# Mutations in a minibinder against a Chlamydomonas ubiquitin-like domain-containing protein

The target was a ubiquitin-like domain-containing protein from Chlamydomonas.

Target sequence: MELGNLESTRGAYQNTKQMEADEEQGDEVTLVLKLPDGAYEHRFKIGVTVAYVKLVIEKEHGLAMDKTLLKLNGKLLLDPFSLCDCQGVAAGLKIDVEVIRC

Starting binder sequence: EEIDYQKFKRYIRKMFRLIYRQKDEKEQIRVAKSLIRILKRQPEEVENEEWKIIILVMIEELEELLEELEEEAEEQ

Predicted complex (target, then binder):
């Protein structure tokens, strides 16, 4: 079952459903993903992480998530951040995000 | 000081959720490995010193999770 560290972040996740709600419900933002082959609009719940956005890019556009950098206004978006915590991101906006192979 | 503990725990929970949401253990392991690889390249790109420390802690948590996932897969 587990390794005896029930107070770890893993254990905390297993016992709460509220973190799931902010990634699946509520306000959305539209990202215009500027990939090497074109610009593509994707809507996301504002609480999803940058890592999740990269996974969506991988599944829909074939660009490996571990070879992808996302930039907003020249600033690197860090994978652990929720979109709503990124400067310049707000519900209802349409935001250009550069998708760079690395 | 610059990043509160509650926000840090929330980010770790979301990364764990992303991994556990994958359809099977093989995909969970692949995504965990990808996240670790990405995060290992980012500390030098980060201007905020406290964020550098947090990324390193996140890597440790994810490596521990990956080890558990790989052990569970070997028990099959």
């Amino acid at each position: 079952m587990e390794l005896g560290n029930l107070e770890s972040t893993r254990g905390a996740y297993q016992n709460t459903k509220q973190m799931e709600a902010d990634e699946e419900q509520g306000d959305e933002v539209t990202l215009v993903l500027k990939l090497p082959d074109g610009a593509y609009e994707h809507r996301f719940k504002i609480g999803v992480t940058v890592a999740y956005v990269k996974l969506v890019i991988e599944k829909e556009h074939g660009l490996a998530m571990d070879k992808t950098l996302l930039k907003l206004n020249g600033k690197l978006l860090l994978d652990p951040f929720s979109l709503c915590d990124c400067q310049g991101v707000a519900a209802g906006l349409k935001i250009d995000v550069e998708v760079i192979r690395c | 000081e610059e990043i509160d503990y509650q926000k840090f725990k929330r980010y770790i929970r979301k990364m764990f959720r992303l991994i556990y949401r994958q359809k099977d253990e093989k995909e969970q392991i692949r995504v965990a490995k990808s996240l670790i690889r990405i995060l290992k390249r980012q500390p030098e790109e980060v201007e905020n010193e406290e964020w550098k420390i947090i990324i390193l802690v996140m890597i440790e948590e994810l490596e521990e999770l990956l080890e558990e996932l790989e052990e569970e897969a070997e028990e099959q």

All structures and binding effects described here were computed, and none was measured.

## Step 1. Position 30

The first mutation changed binder arginine 30 to serine, in helix 2, where the arginine formed a salt bridge with target Glu58. The variant was predicted to bind much more weakly, leaving the starting design as the incumbent. Ser30 made no lasting contact, the binder shifted, and its Leu35 left target Met65. Serine, short and uncharged, probably could not replace an ion pair that helped position the helix.

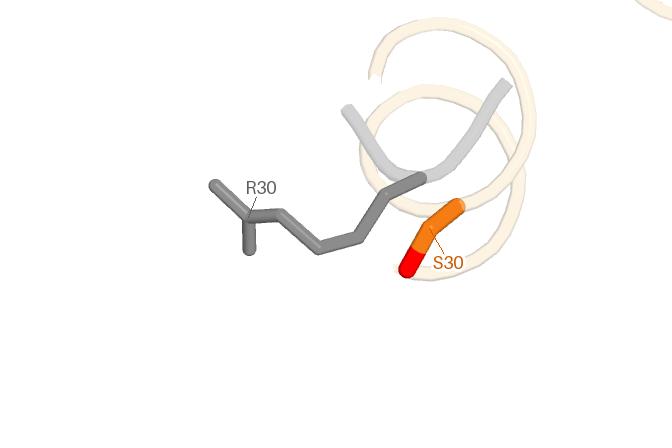
Arginine 30 to serine, with the old binder laid onto the new pose, the old side chain gray and the new one orange; target residues, blue in close-ups, are too distant to appear here. Here and below, any dashes link polar atoms that lie close in one sampled model; the text goes by what most predictions agree on, which may be fewer bonds.

## Step 2. Position 18

In helix 1, leucine 18, which rested against target Ala51, Tyr52 and Leu55, was changed to tyrosine. Much weaker binding was predicted. Tyr18 kept Tyr52 but otherwise turned to target Glu23 and Thr49, hydrogen-bonding to both, while binder Lys14 lost its salt bridge to target Asp22. The new polar bonds apparently did not compensate for leucine's fit against the nonpolar patch.

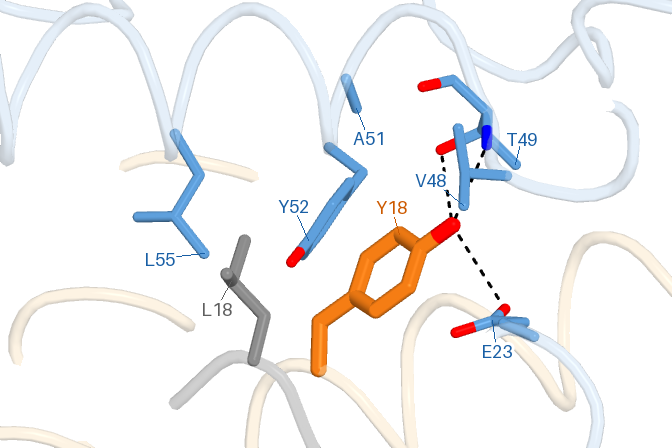
Leucine 18 to tyrosine, with target Glu23, Thr49, Ala51, Tyr52 and Leu55.

## Step 3. Positions 18, 41, 42 and 71

This step combined leucine 18 to alanine, arginine 41 to tyrosine, glutamine 42 to serine and glutamate 71 to arginine. Leu18 covered the nonpolar patch, and Glu71 had no stable partner. In helix 2, Arg41 hydrogen-bonded to the backbone of target Asp66, while Gln42 lay against target Leu78 and bonded to Asp79. The combination was predicted to bind far more weakly and could not be placed reliably. Shortening residues 18 and 42 may have contributed, but neither change was isolated.

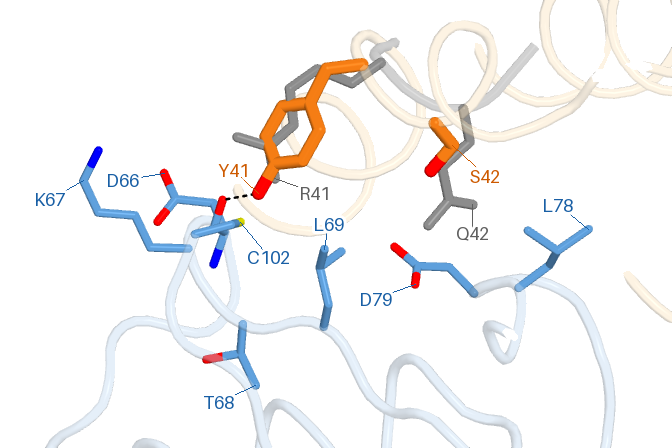
Glutamine 42 to serine and arginine 41 to tyrosine, with target Asp66, Leu78 and Asp79.

## Step 4. Position 41

Changing arginine 41 to isoleucine replaced the side chain bonded to the backbone of target Asp66. This design was predicted to bind more tightly and became the incumbent. Ile41 only grazed target Cys102; binder Lys7 gained packing with target Asp85, and binder Ile38 lost it with Met65. The hydrogen bond seemed dispensable, although the contacts did not explain the gain.

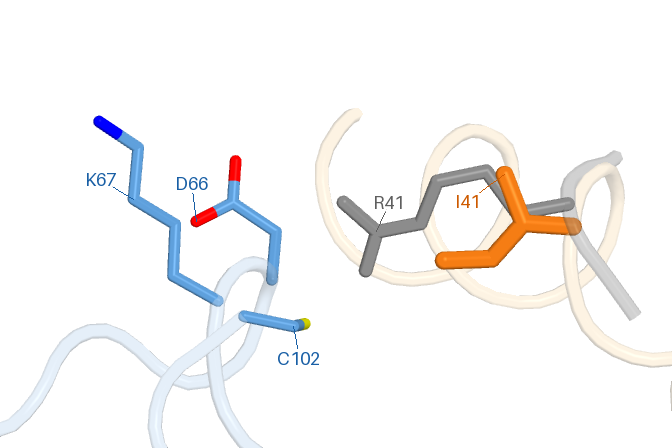
Arginine 41 to isoleucine, with target Asp66, Lys67 and Cys102.

## Step 5. Position 61

Glutamate 61, in helix 3, formed a salt bridge with target Arg10 in the incumbent and was changed to aspartate. The variant was predicted to bind more weakly and was dropped. Asp61 had no persistent partner, and binder Gln22 lost its hydrogen bond to target Lys59. Aspartate kept the charge but, one methylene shorter, probably lacked the reach.

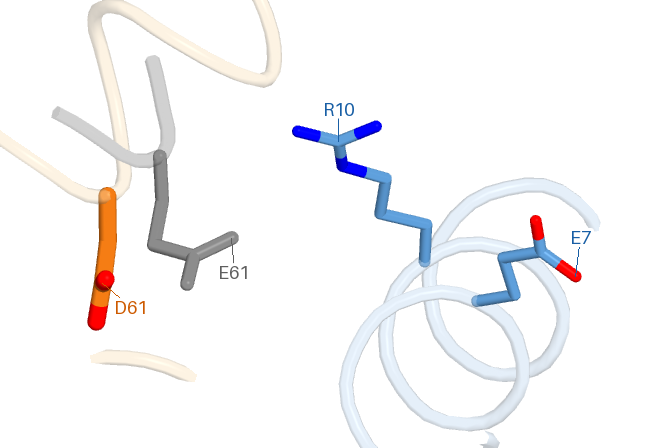
Glutamate 61 to aspartate, with target Glu7 and Arg10.

## Step 6. Positions 14, 30, 42 and 60

The mutations were lysine 14 to methionine, arginine 30 to leucine, glutamine 42 to arginine and glutamate 60 to arginine. Lys14, in helix 1, paired with target Asp22 and hydrogen-bonded to Ser82 and the Gly47 backbone. Arg30 and Gln42 engaged target Glu58 and Asp79, respectively, while Glu60 was free. Binding was predicted to be much weaker, with no dependable pose. Methionine and leucine cannot form salt bridges, a plausible cause, though the individual effects were unresolved.

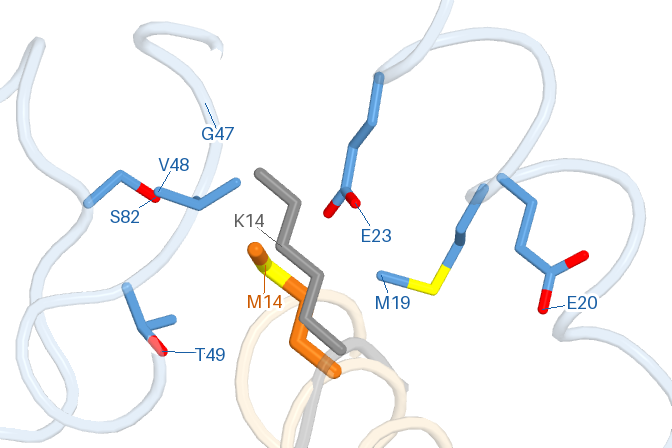
Lysine 14 to methionine, with target Glu20, Glu23, Gly47, Thr49 and Ser82.

## Step 7. Positions 7, 17, 22 and 42

This variant carried lysine 7 to arginine, arginine 17 to serine, glutamine 22 to alanine and glutamine 42 to leucine. Lys7 and Arg17 formed salt bridges with target Asp85 and Glu20, while Gln22, in a loop, and Gln42 hydrogen-bonded to target Lys59 and Asp79. It was predicted to bind far more weakly. Arg7 and Ala22 disengaged, Ser17 merely brushed the target, and Leu42 retained packing on Leu78 and Asp79 without hydrogen bonds. The accumulated polar losses were the likely cause.

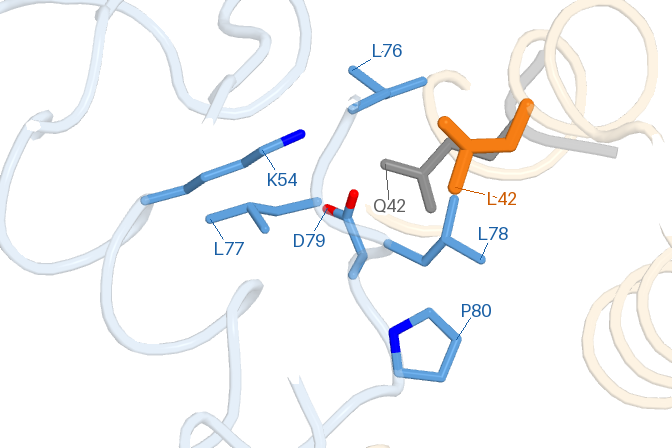
Glutamine 42 to leucine, with target Leu76, Leu78, Asp79 and Pro80.

## Step 8. Positions 11, 12, 30 and 31

Tyrosine 11 to glutamine and isoleucine 12 to phenylalanine were combined with arginine 30 to leucine and valine 31 to asparagine. Tyr11, in helix 1, lay against target Pro80, Phe81 and Ser82 and hydrogen-bonded to Asp85. Ile12 was unengaged, Arg30 paired with target Glu58, and Val31 skimmed target Leu55 and Met65. The prediction was for much weaker binding, and placement was uncertain. Losing the aromatic ring or the Arg30 charge could have been responsible.

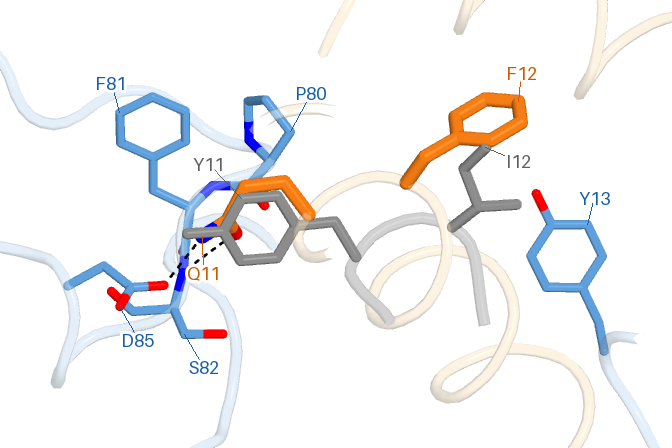
Tyrosine 11 to glutamine and isoleucine 12 to phenylalanine, with target Tyr13, Pro80, Phe81 and Asp85.

## Step 9. Positions 11, 18, 21 and 39

Next came tyrosine 11 to asparagine, leucine 18 to phenylalanine, arginine 21 to methionine and leucine 39 to phenylalanine. Tyr11 and Leu39 both touched target Pro80, Leu18 occupied the nonpolar patch, and Arg21 lay against target Met19. The variant was predicted to bind far more weakly and yielded no reliable complex. Removing one ring and adding others may have disrupted the fit, but no single mutation could be blamed.

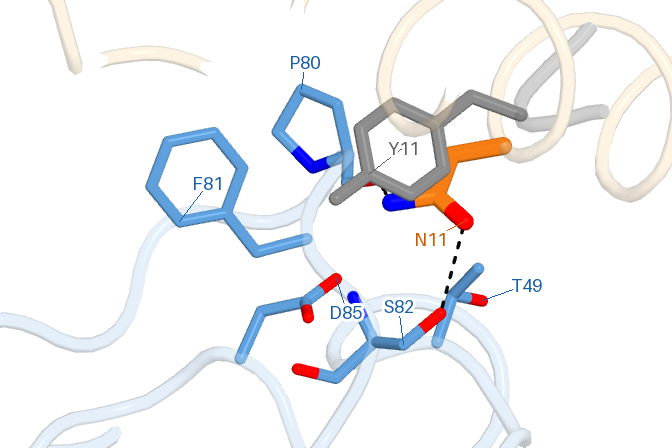
Tyrosine 11 to asparagine, with target Pro80, Phe81, Ser82 and Asp85.

## Step 10. Position 60

Glutamate 60, a helix 3 residue without a stable target contact, was changed to serine. The variant was predicted to bind about as tightly as the incumbent, which was kept. Ser60 was also unengaged, although binder Met15 and Arg17 gained packing with target Thr49 and Gln18. This position probably lay outside the interface.

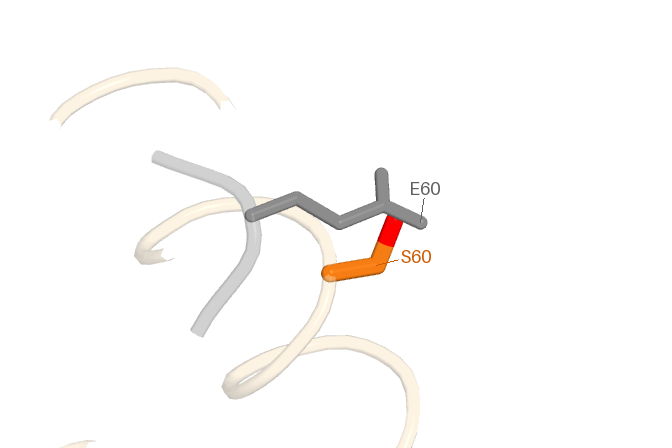
Glutamate 60 to serine, with no target residue near enough to be drawn.

## Step 11. Position 18

Changing leucine 18 to threonine altered the side chain covering target Ala51, Tyr52 and Leu55. A large loss of binding strength was predicted. Thr18 made only marginal contact with target Thr49 and Leu55, and a new salt bridge from binder Arg17 to target Glu24 did not rescue it. Threonine was probably too short and polar for the patch.

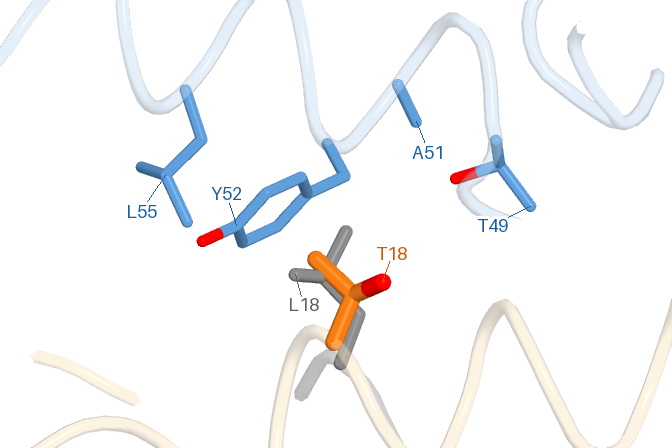
Leucine 18 to threonine, with target Thr49, Ala51, Tyr52 and Leu55.

## Step 12. Positions 10, 41, 55 and 64

The binder received arginine 10 to lysine, isoleucine 41 to leucine, isoleucine 55 to threonine and glutamate 64 to leucine. The first three lightly touched target Glu20, Cys102 and the Leu78/Pro80 surface, respectively; Glu64 formed a salt bridge with target Arg10. This set was predicted to bind more weakly. Lys10 remained peripheral, the other three lost contact, and binder Leu35 left target Met65. Loss of the Glu64 ion pair was one possible explanation.

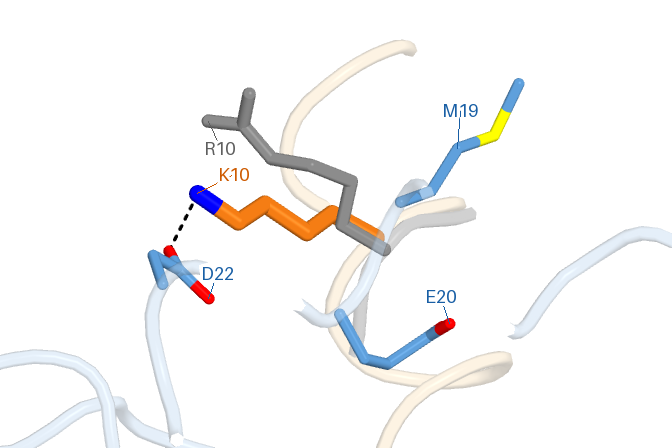
Binder arginine 10 to lysine, with target Met19, Glu20 and Asp22.

## Step 13. Position 18

Leucine 18, seated on target Ala51, Tyr52 and Leu55, was changed to proline. The variant was predicted to bind much more weakly, and its position was poorly defined. Proline lacks both leucine's reach and a backbone amide hydrogen, so it probably uncovered the patch and disturbed helix 1.

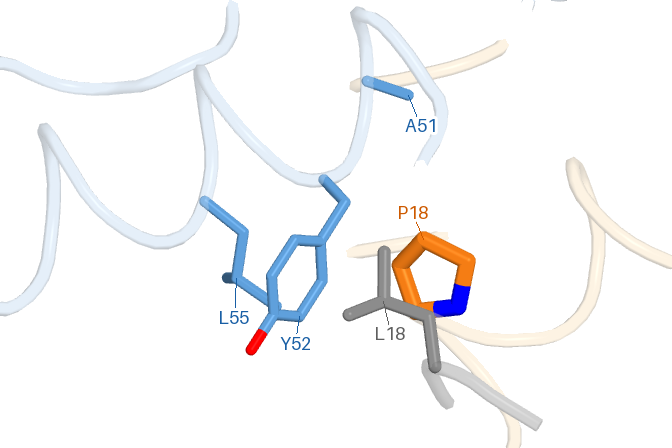
Leucine 18 to proline, with target Ala51, Tyr52 and Leu55.

## Step 14. Positions 31, 34, 37 and 51

In helix 2, valine 31 to isoleucine, serine 34 to alanine and arginine 37 to lysine accompanied tryptophan 51 to aspartate in helix 3. Val31 grazed target Leu55 and Met65, Ser34 lay against Met65 and Asp66, Arg37 paired with Asp66, and Trp51 touched Leu78 and Phe81.

The design was predicted to bind more tightly, and all four mutations joined Ile41 in the new incumbent. Ile31 now packed against target Met65, while Ala34, Lys37 and Asp51 kept their predecessors' partners. Binder Gln42, Ile54 and Ile55 gained packing with target Leu76, Phe81 and Pro80, respectively, although Lys7 lost target Asp85. Closer nonpolar packing may explain the gain, which belonged to the set as a whole.

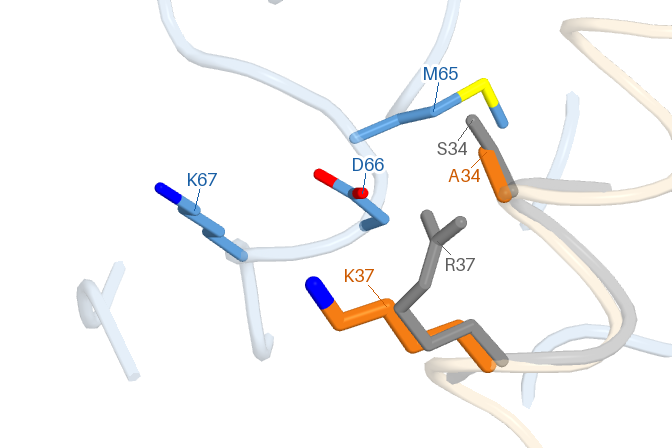
Serine 34 to alanine and arginine 37 to lysine, with target Met65, Asp66 and Lys67.

## Step 15. Positions 12, 13, 38 and 68

This step introduced isoleucine 12 to valine, arginine 13 to tyrosine, isoleucine 38 to tyrosine and glutamate 68 to threonine. Ile12 and Glu68 brushed target Tyr13 and Arg10, Arg13 paired with target Glu20, and Ile38 lay against target Asp66 and Leu69. Weaker binding was predicted. Val12 and Thr68 were unengaged, binder Tyr13 met target Met19, and Tyr38 packed against target Leu69, Leu76 and Asp79. The pose moved, and binder Gln42 lost its hydrogen bonds to Asp79, possibly displaced by the bulkier Tyr38.

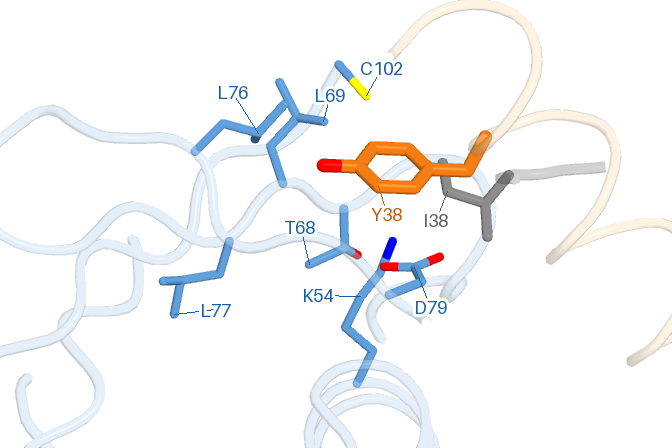
Isoleucine 38 to tyrosine, with target Leu69, Leu76 and Asp79.

## Step 16. Positions 15, 17, 34 and 61

The mutations were methionine 15 to lysine, arginine 17 to lysine, alanine 34 to phenylalanine and glutamate 61 to methionine. Met15 touched target Ala51 and Pro80, Arg17 paired with Glu23 and Glu24, Ala34 sat against Met65 and Asp66, and Glu61 skimmed Arg10 and Tyr13. The variant was predicted to bind far more weakly, without a trustworthy pose. A charge on a nonpolar surface at position 15, or crowding at 34, may have contributed.

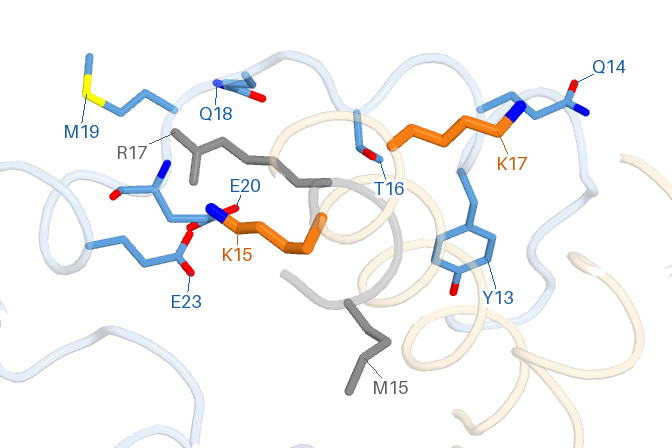
Methionine 15 to lysine and arginine 17 to lysine, laid onto the incumbent's pose, with target Tyr13, Met19, Glu20 and Glu23.

## Final design and target preferences

The best design was that of step 14, carrying Ile31, Ala34, Lys37, Ile41 and Asp51. It was predicted to bind much more tightly than the starting design, with a confidently modelled interface.

Final binder sequence: EEIDYQKFKRYIRKMFRLIYRQKDEKEQIRIAKALIKILKIQPEEVENEEDKIIILVMIEELEELLEELEEEAEEQ

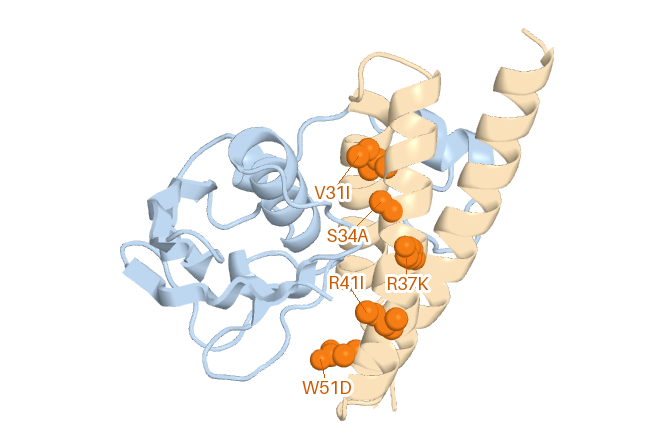
The final complex, with the target pale blue, the binder pale orange and side chains that differ from the start as orange spheres.

Single mutations gave the clearest evidence. The predictions favored leucine at binder position 18, against target Ala51, Tyr52 and Leu55, and a long positive side chain at 30, facing target Glu58. They also preferred isoleucine to arginine at 41, and glutamate to aspartate at 61, although the latter's salt bridge was absent from the final model.

Combined mutations and the final contacts suggested further preferences. Binder Tyr11, Met15, Leu39, Ile54, Ile55 and Met58 supplied nonpolar cover for target Pro80 and Phe81, while Ile31, a small Ala34 and Leu35 covered target Met65. Positive side chains at binder positions 13, 14, 17 and 21 matched the target's acidic Glu20, Asp22, Glu23 and Glu24, as Lys37 matched Asp66. Binder Gln42 provided hydrogen bonds to target Asp79.

The predictions disfavored bulky, short or helix-breaking replacements for Leu18 and removal of the Arg30 charge. Less certainly, they disfavored replacing Tyr11, Lys14 or Gln42, or placing aromatic rings at binder positions 34 and 38.